Tuning an antibody Fv against the UPF0125 protein Lsai_1036

The antibody covered a largely helical, acidic patch on the UPF0125 protein Lsai_1036 from Legionellaceae, along with an arginine on a strand, a lysine in a loop and part of the C-terminal tail. All structures and outcomes described here were computed, and none was tested in the laboratory.

Target sequence: MIKVEVVYVPVTKAVVHRALDLKPGATVSDALHASEIYEIHPETRGYSVGIFSKQVSLAHVLKEGDRIEIYRPLILDPKESRRKKANVLSEKNKI

Starting antibody: VH: EVQLVESGGGLVQPGGSLRLSCAASGFDFKYYIMNWVRQAPGKGLEWVGFIRDFQKDETTEYSTSVKGRFTISRDNSKNTLYLQMNSLRAEDTAVYYCARLTKQMGFKFWGQGTLVTVSS VL: DIQMTQSPSSLSASVGDRVTITCRASSSISSVHWYQQKPGKAPKLLIYDTSTLQSGVPSRFSGSGSGTDYTLTISSLQPEDFATYYCQQQDSVPITFGQGTKLEIK

Predicted structure:
Amino acid sequence: MIKVEVVYVPVTKAVVHRALDLKPGATVSDALHASEIYEIHPETRGYSVGIFSKQVSLAHVLKEGDRIEIYRPLILDPKESRRKKANVLSEKNKI
Amino acid sequence: EVQLVESGGGLVQPGGSLRLSCAASGFDFKYYIMNWVRQAPGKGLEWVGFIRDFQKDETTEYSTSVKGRFTISRDNSKNTLYLQMNSLRAEDTAVYYCARLTKQMGFKFWGQGTLVTVSS
Amino acid sequence: DIQMTQSPSSLSASVGDRVTITCRASSSISSVHWYQQKPGKAPKLLIYDTSTLQSGVPSRFSGSGSGTDYTLTISSLQPEDFATYYCQQQDSVPITFGQGTKLEIK
């Protein structure tokens, strides 16, 4: 298993931060589905993603310790950005 | 649009067998834990079992009431969930629902259900 | 196994009443989900993760709780709220539902 994270900062809600355990060879797409981000934040379908400030494709193969960042479209209100606070949501119990 | 459509319900004698199908569309089926949930007439909801996503090697779990008699399987190439029911009993009479489970949101999506009647 | 016990099993109430349904887990869990079911229909998700309202669900519905004790509240009962309500845990396998609470409108 490899350990990765998915992070998303929505406009009006708390920061989403999901820690995941995935099979070696898992892709960004696999991580996004495992995080369930599309269910909680459906606006994220089609947003670009990056790892350590570098945009990557959904087919990108992950490594241990990768942090996937979901980018909102470029129209960001600077005032709104300064007012956001981080909130970490841990992965729930296994099922 | 997410859709789940069950089929294969009907009348069967005790000790008989029946196979249910659930056709799924509108989502990436292989990534999701798929479940059977049943409801006997006039009774509450009872979880039957599930099959995990491809990342968890599609392992299965069952309620004690059906373990050893029922088998859940999936065909990700056909976006289809199956329930093989053997050694059926009168208490297995129920509407059987196909339902998609997520860790965060539980059972957001359900099929319409298919009725299984086990009677002489 | 974690048993979920709902209380009451049934109740009658008038339009405009505040209704509270409780769900008790046999051991501590992290969250519950709540469902509404009308006769002849599949269950409908109302509240997930104890307190988060599903999209399209009226704000008169709310959920709270922790550990073993969880509640669903309808702040001002409407005629369309006639249904059976279920809580559900998925902290452990087997996944279990409460036995249901039938809400009848006077």

Numbering is sequential along each chain, and antibody residues always carry VH or VL. At the start, VH Y31 in CDR-H1 lay against target D30 and H33, while VH D57 in CDR-H2 paired with target K23. CDR-H3 covered target R18, E36, E39 and I40, and both chains touched the target's terminal I95. Each mutant was built on and compared with the template, meaning the best design so far.

The first mutant combined VH F54->Y with VH T102->V and ranked better. VH 54 in CDR-H2 only grazed the target with either ring. At VH 102 in CDR-H3, replacing a hydroxyl with a methyl shifted the packing from target E36 to E39. Nearby, VH Y32 traded a hydrogen bond to target E39 for contact with target H33. Neither mutation could be credited alone, and both entered the template.

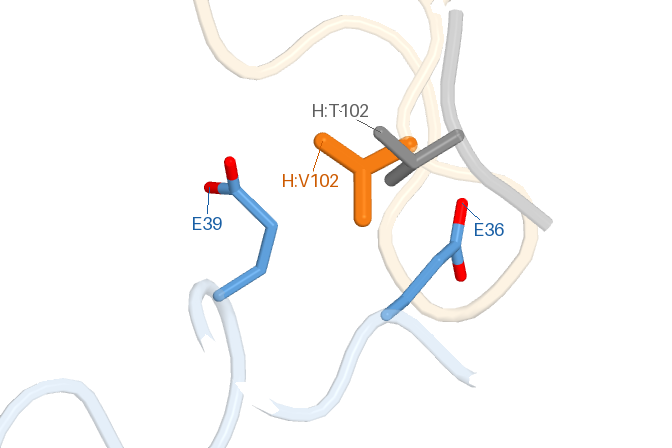
VH T102->V beside target E36 and E39, with the old side chain gray, the new one orange and target residues blue. The close-ups each come from a single predicted structure, whose polar contacts are dashed; the discussion ignores those that don't recur across predictions.

VH I33->W in CDR-H1 left computed binding about the same. Isoleucine had rested against target I95, whereas tryptophan found no lasting partner, which suggested that this contact with the tail contributed little. The template kept isoleucine.

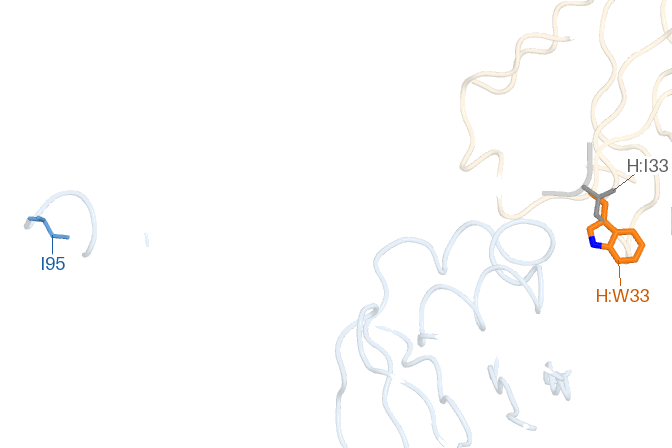
VH I33->W, shown with target I95.

With VH Y31->K, the design ranked far worse. Tyrosine had hydrogen-bonded to target S29 and D30 and packed against D30 and H33 on the same helix. Lysine might seem a natural partner for an aspartate, but this mutant could not be placed reliably on the target. A positive charge apparently could not stand in for the ring and its hydroxyl.

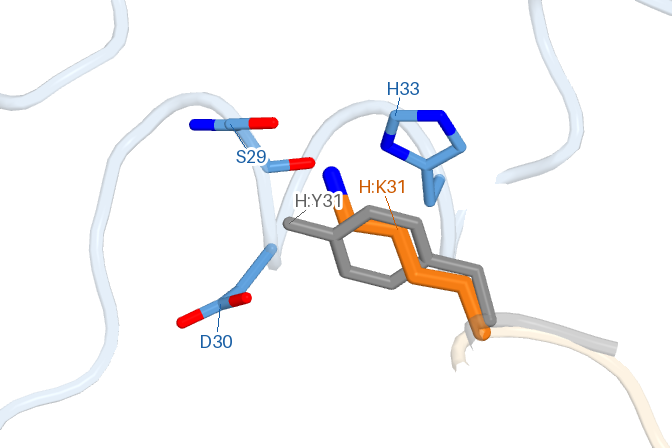
VH Y31->K laid onto the template's pose, with target S29, D30 and H33.

VH Y31->D was predicted to be very harmful. Again, no dependable binding arrangement emerged. Aspartate is short, lacks a broad packing face and would bring negative charge next to target D30, any of which may have contributed. Tyrosine stayed.

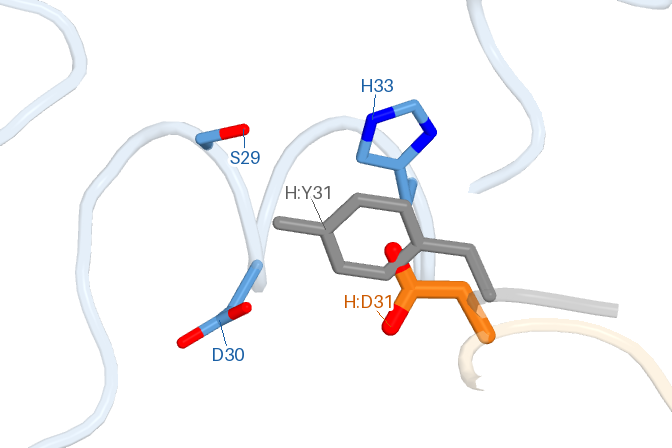
VH Y31->D near target S29, D30 and H33.

Computed binding went down with VH Q55->H in CDR-H2. Glutamine had touched target L22 and D30 and formed hydrogen bonds to D30 and the target's K23 backbone. Histidine retained only the contact with target L22, perhaps because a rigid ring fitted this spot less well than a flexible chain. The mutation was dropped.

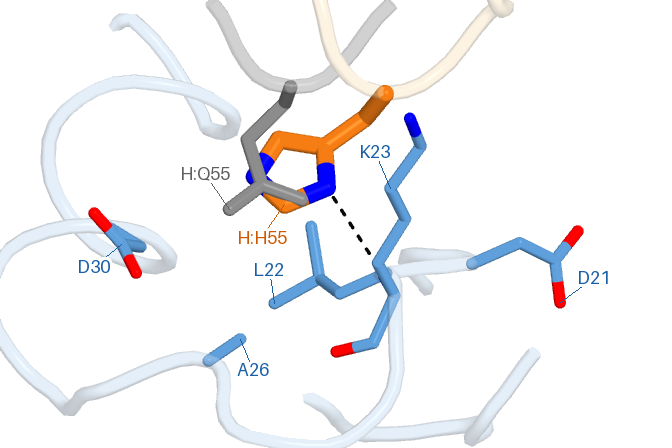
VH Q55->H among target L22, K23 and D30.

The mutant carrying VH Q104->V in CDR-H3 ranked worse. Glutamine had made hydrogen bonds to the target's R18, E36 and S35 backbone. Valine preserved the packing on target I40 and the bond from its own backbone to target E36, but it has no polar group on its side chain, the likely reason for the decline.

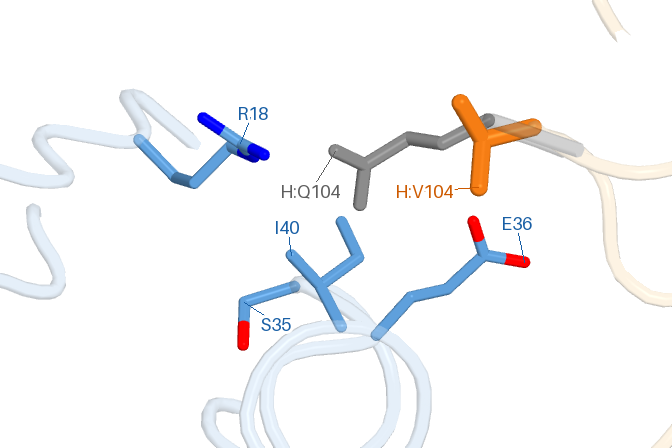
VH Q104->V with target R18, S35, E36 and I40.

Next door, VH K103->T was predicted to be harmful. Threonine kept the contacts with target E36 and added a hydrogen bond to it, but gave up lysine's salt bridge to target E91 and its packing on target I95. The new bond seemingly did not repay the loss of reach and charge, and lysine remained.

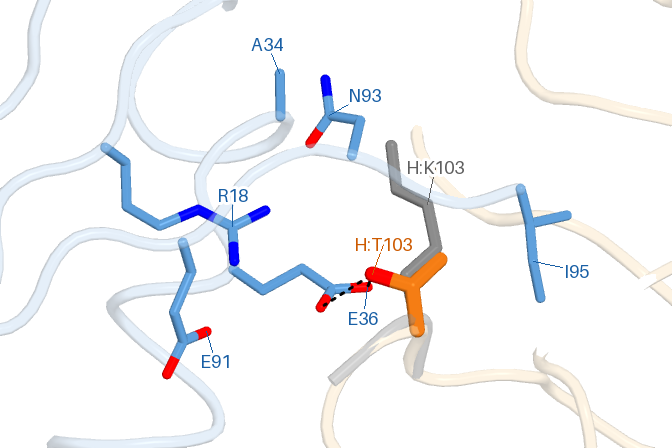
VH K103->T, drawn with target residues including E36, E91 and I95.

VH Q55->Y sent computed binding sharply down. Locally, tyrosine looked well placed: it lay against target L22, K23 and D30 and kept a hydrogen bond to D30, though not the one to the K23 backbone. Elsewhere, VH Y31 lost its bond to target S29, VH Y32 left target H33, and VH K103 left target I95. The bulky ring may have been accommodated at the expense of the wider interface.

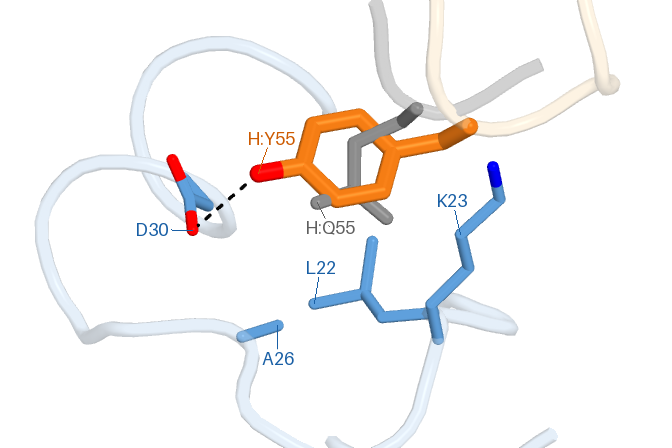
VH Q55->Y beside target L22, K23, A26 and D30.

VH Q104->L ranked worse than the template. Leucine was long enough to touch target R18 as well as I40, but it could not reproduce glutamine's side-chain hydrogen bonds, and VH Y31 also lost its bond to target S29. Together with the valine result, this suggested that VH 104 needed polar chemistry as well as length. Glutamine was retained.

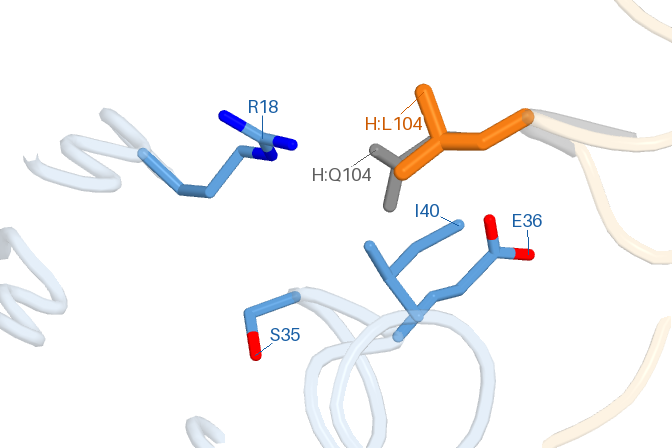
VH Q104->L near target R18, S35, E36 and I40.

In CDR-L3, VL Q90->N was predicted to be helpful. The shorter amide still rested on target I95, and VL I95 joined it there. VH Y32 moved from target H33 to pack against and hydrogen-bond with target E39, while VH Q104 lost two hydrogen bonds, to target E36 and the S35 backbone. These mixed changes offered no single explanation for the gain. The mutation was carried forward.

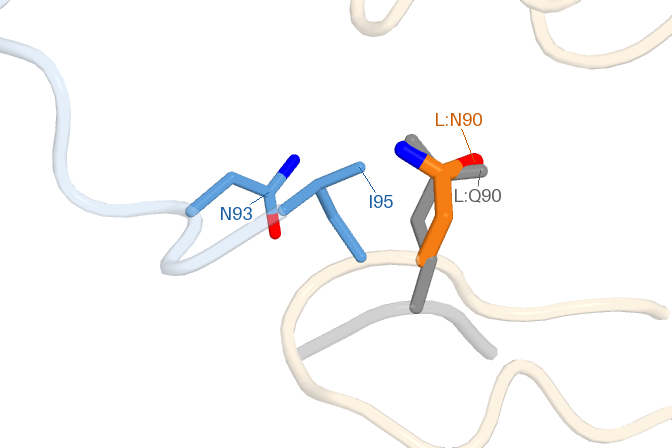
VL Q90->N with target N93 and I95.

On this new template, computed binding went up with VH Q55->L. Glutamine by now only packed against target L22 and K23, without its earlier hydrogen bonds. Leucine settled against target D30 instead, and VL N90 and VL I95 let go of target I95. A moderately sized aliphatic side chain may have fitted where the two rings had not, although those were tried on an earlier template. This mutant became the template.

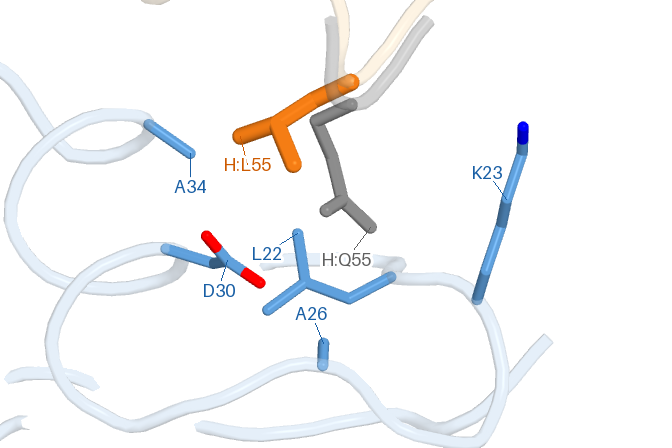
VH Q55->L among target L22, K23, A26, D30 and A34.

VH K108->N in CDR-H3 was predicted to be harmless but brought no clear gain, so it was not kept. Lysine had no stable contact with the target, and asparagine formed a hydrogen bond to target E39. Such a bond can be worth little, since both partners must give up bonds to water to make it.

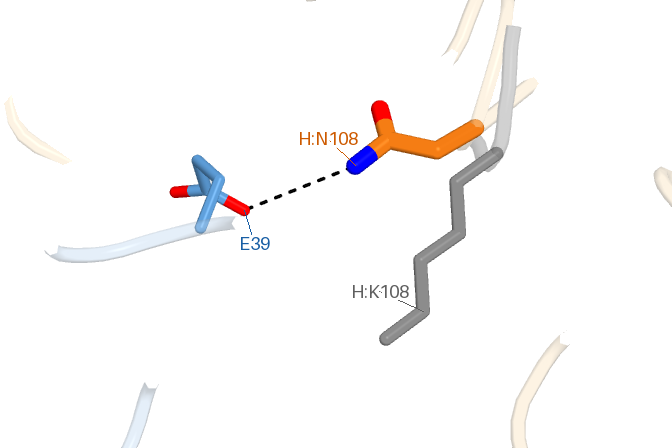
VH K108->N beside target E39.

The ranking hardly moved with VL S30->N in CDR-L1. Neither serine nor asparagine engaged the target consistently, as expected for a position outside the interface, and the template stayed as it was.

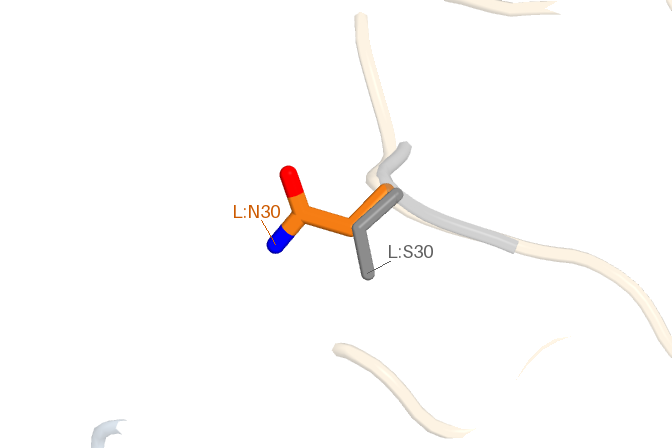
VL S30->N, with no target residue near enough to draw.

VH Y31->P ranked far worse. Proline still touched target H33 but lost the hydrogen bonds to target S29 and D30 and the packing on D30. A new contact between VH Y54 and target D30 did not compensate. As with lysine and aspartate, removal of the hydroxyl-bearing ring was the probable cause.

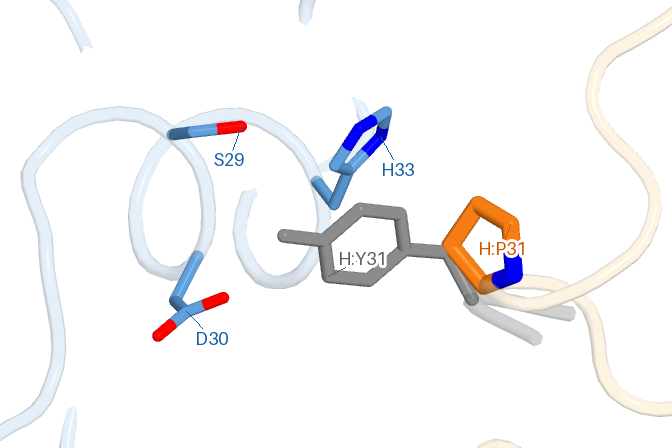
VH Y31->P with target S29, D30 and H33.

Computed binding fell steeply with VH V102->L. Both side chains lay against target E36 and E39, and VH Q104 even regained a hydrogen bond to target E36, so the contacts did not explain the fall. Possibly the site suited compact, beta-branched residues such as threonine and valine. Valine stayed.

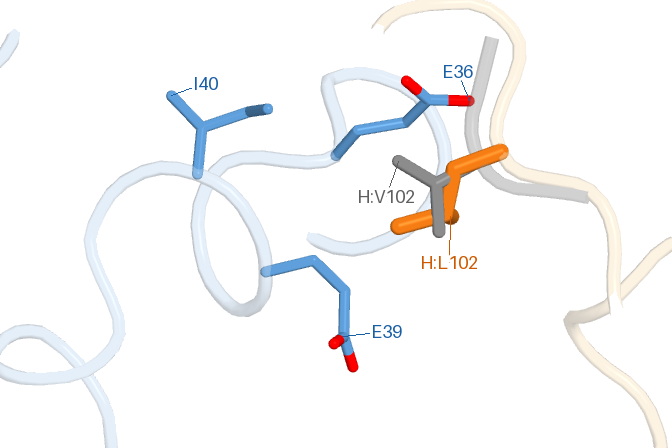
VH V102->L near target E36, E39 and I40.

VH D57->P in CDR-H2 was predicted to do severe harm. Aspartate had formed a salt bridge with target K23, which proline merely brushed. Losing the charge pair probably mattered, although proline's constraint on the loop backbone could also have played a part.

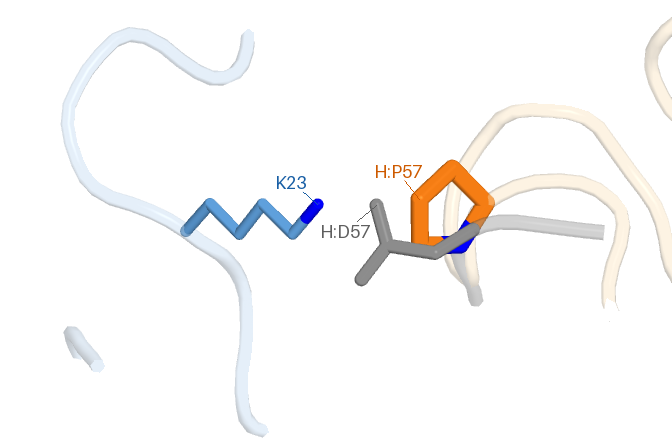
VH D57->P beside target K23.

The double mutant VH Y31->Q with VH Y54->D ranked far worse and was set aside. In the template, both tyrosines hydrogen-bonded to target D30, and VH Y31 also engaged target S29 and H33. The mutant's placement was too uncertain to assign contacts. The other results at VH 31 made that mutation a suspect, but an aspartate at VH 54 might also have repelled target D30, and the two effects could not be separated.

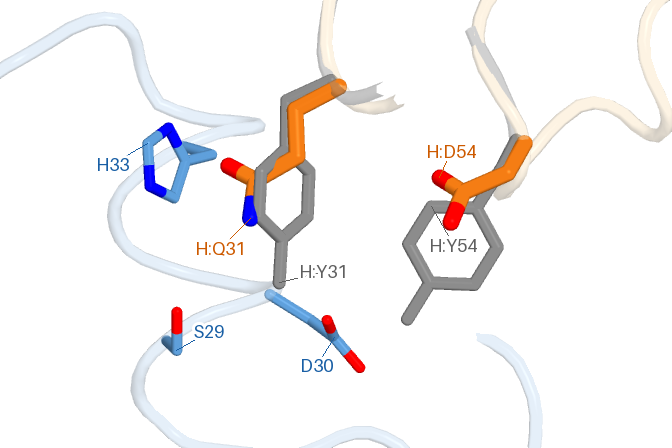
VH Y31->Q and VH Y54->D laid onto the template's pose, with target S29, D30 and H33.

The best design overall carried VH F54->Y, VH Q55->L, VH T102->V and VL Q90->N. It ranked far better than the starting antibody, and its interface was predicted with confidence.

Final antibody: VH: EVQLVESGGGLVQPGGSLRLSCAASGFDFKYYIMNWVRQAPGKGLEWVGFIRDYLKDETTEYSTSVKGRFTISRDNSKNTLYLQMNSLRAEDTAVYYCARLVKQMGFKFWGQGTLVTVSS VL: DIQMTQSPSSLSASVGDRVTITCRASSSISSVHWYQQKPGKAPKLLIYDTSTLQSGVPSRFSGSGSGTDYTLTISSLQPEDFATYYCQQNDSVPITFGQGTKLEIK

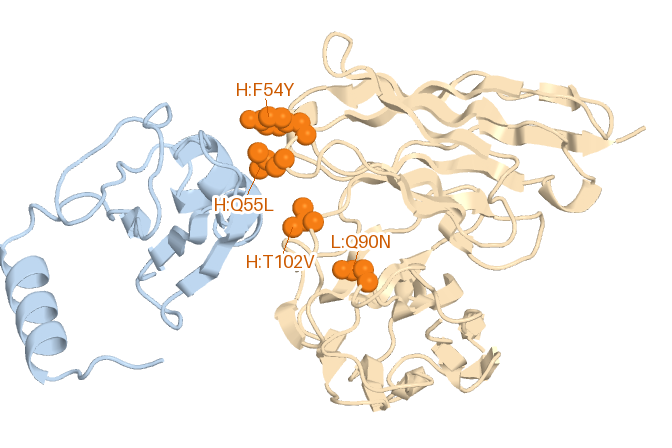
The whole final complex, with the target pale blue, the antibody pale orange and the side chains that differ from the start as orange spheres.

Against this target, the predictions favored an interface carried by VH. Around target D30, they favored tyrosine at VH 31, offering both packing and hydrogen bonds, and an aliphatic leucine at VH 55, with an acidic VH 57 to meet target K23. VH Y54 added a hydrogen bond to target D30, though its benefit was never isolated. Around target E36, E39 and I40, they favored a compact valine at VH 102, lysine over threonine at VH 103, and glutamine at VH 104 to hydrogen-bond with target R18. VH Y32 and VH R100 held target E39, and VH M105 covered target I40, but these three were never varied. In VL, the shorter amide was preferred at position 90, even though it ended without a steady target contact.

The predictions argued against replacing VH Y31, placing aromatic rings at VH 55 or proline at VH 57, enlarging VH 102 to leucine, and making VH 104 purely hydrophobic. An extra hydrogen bond was not in itself enough to raise computed binding.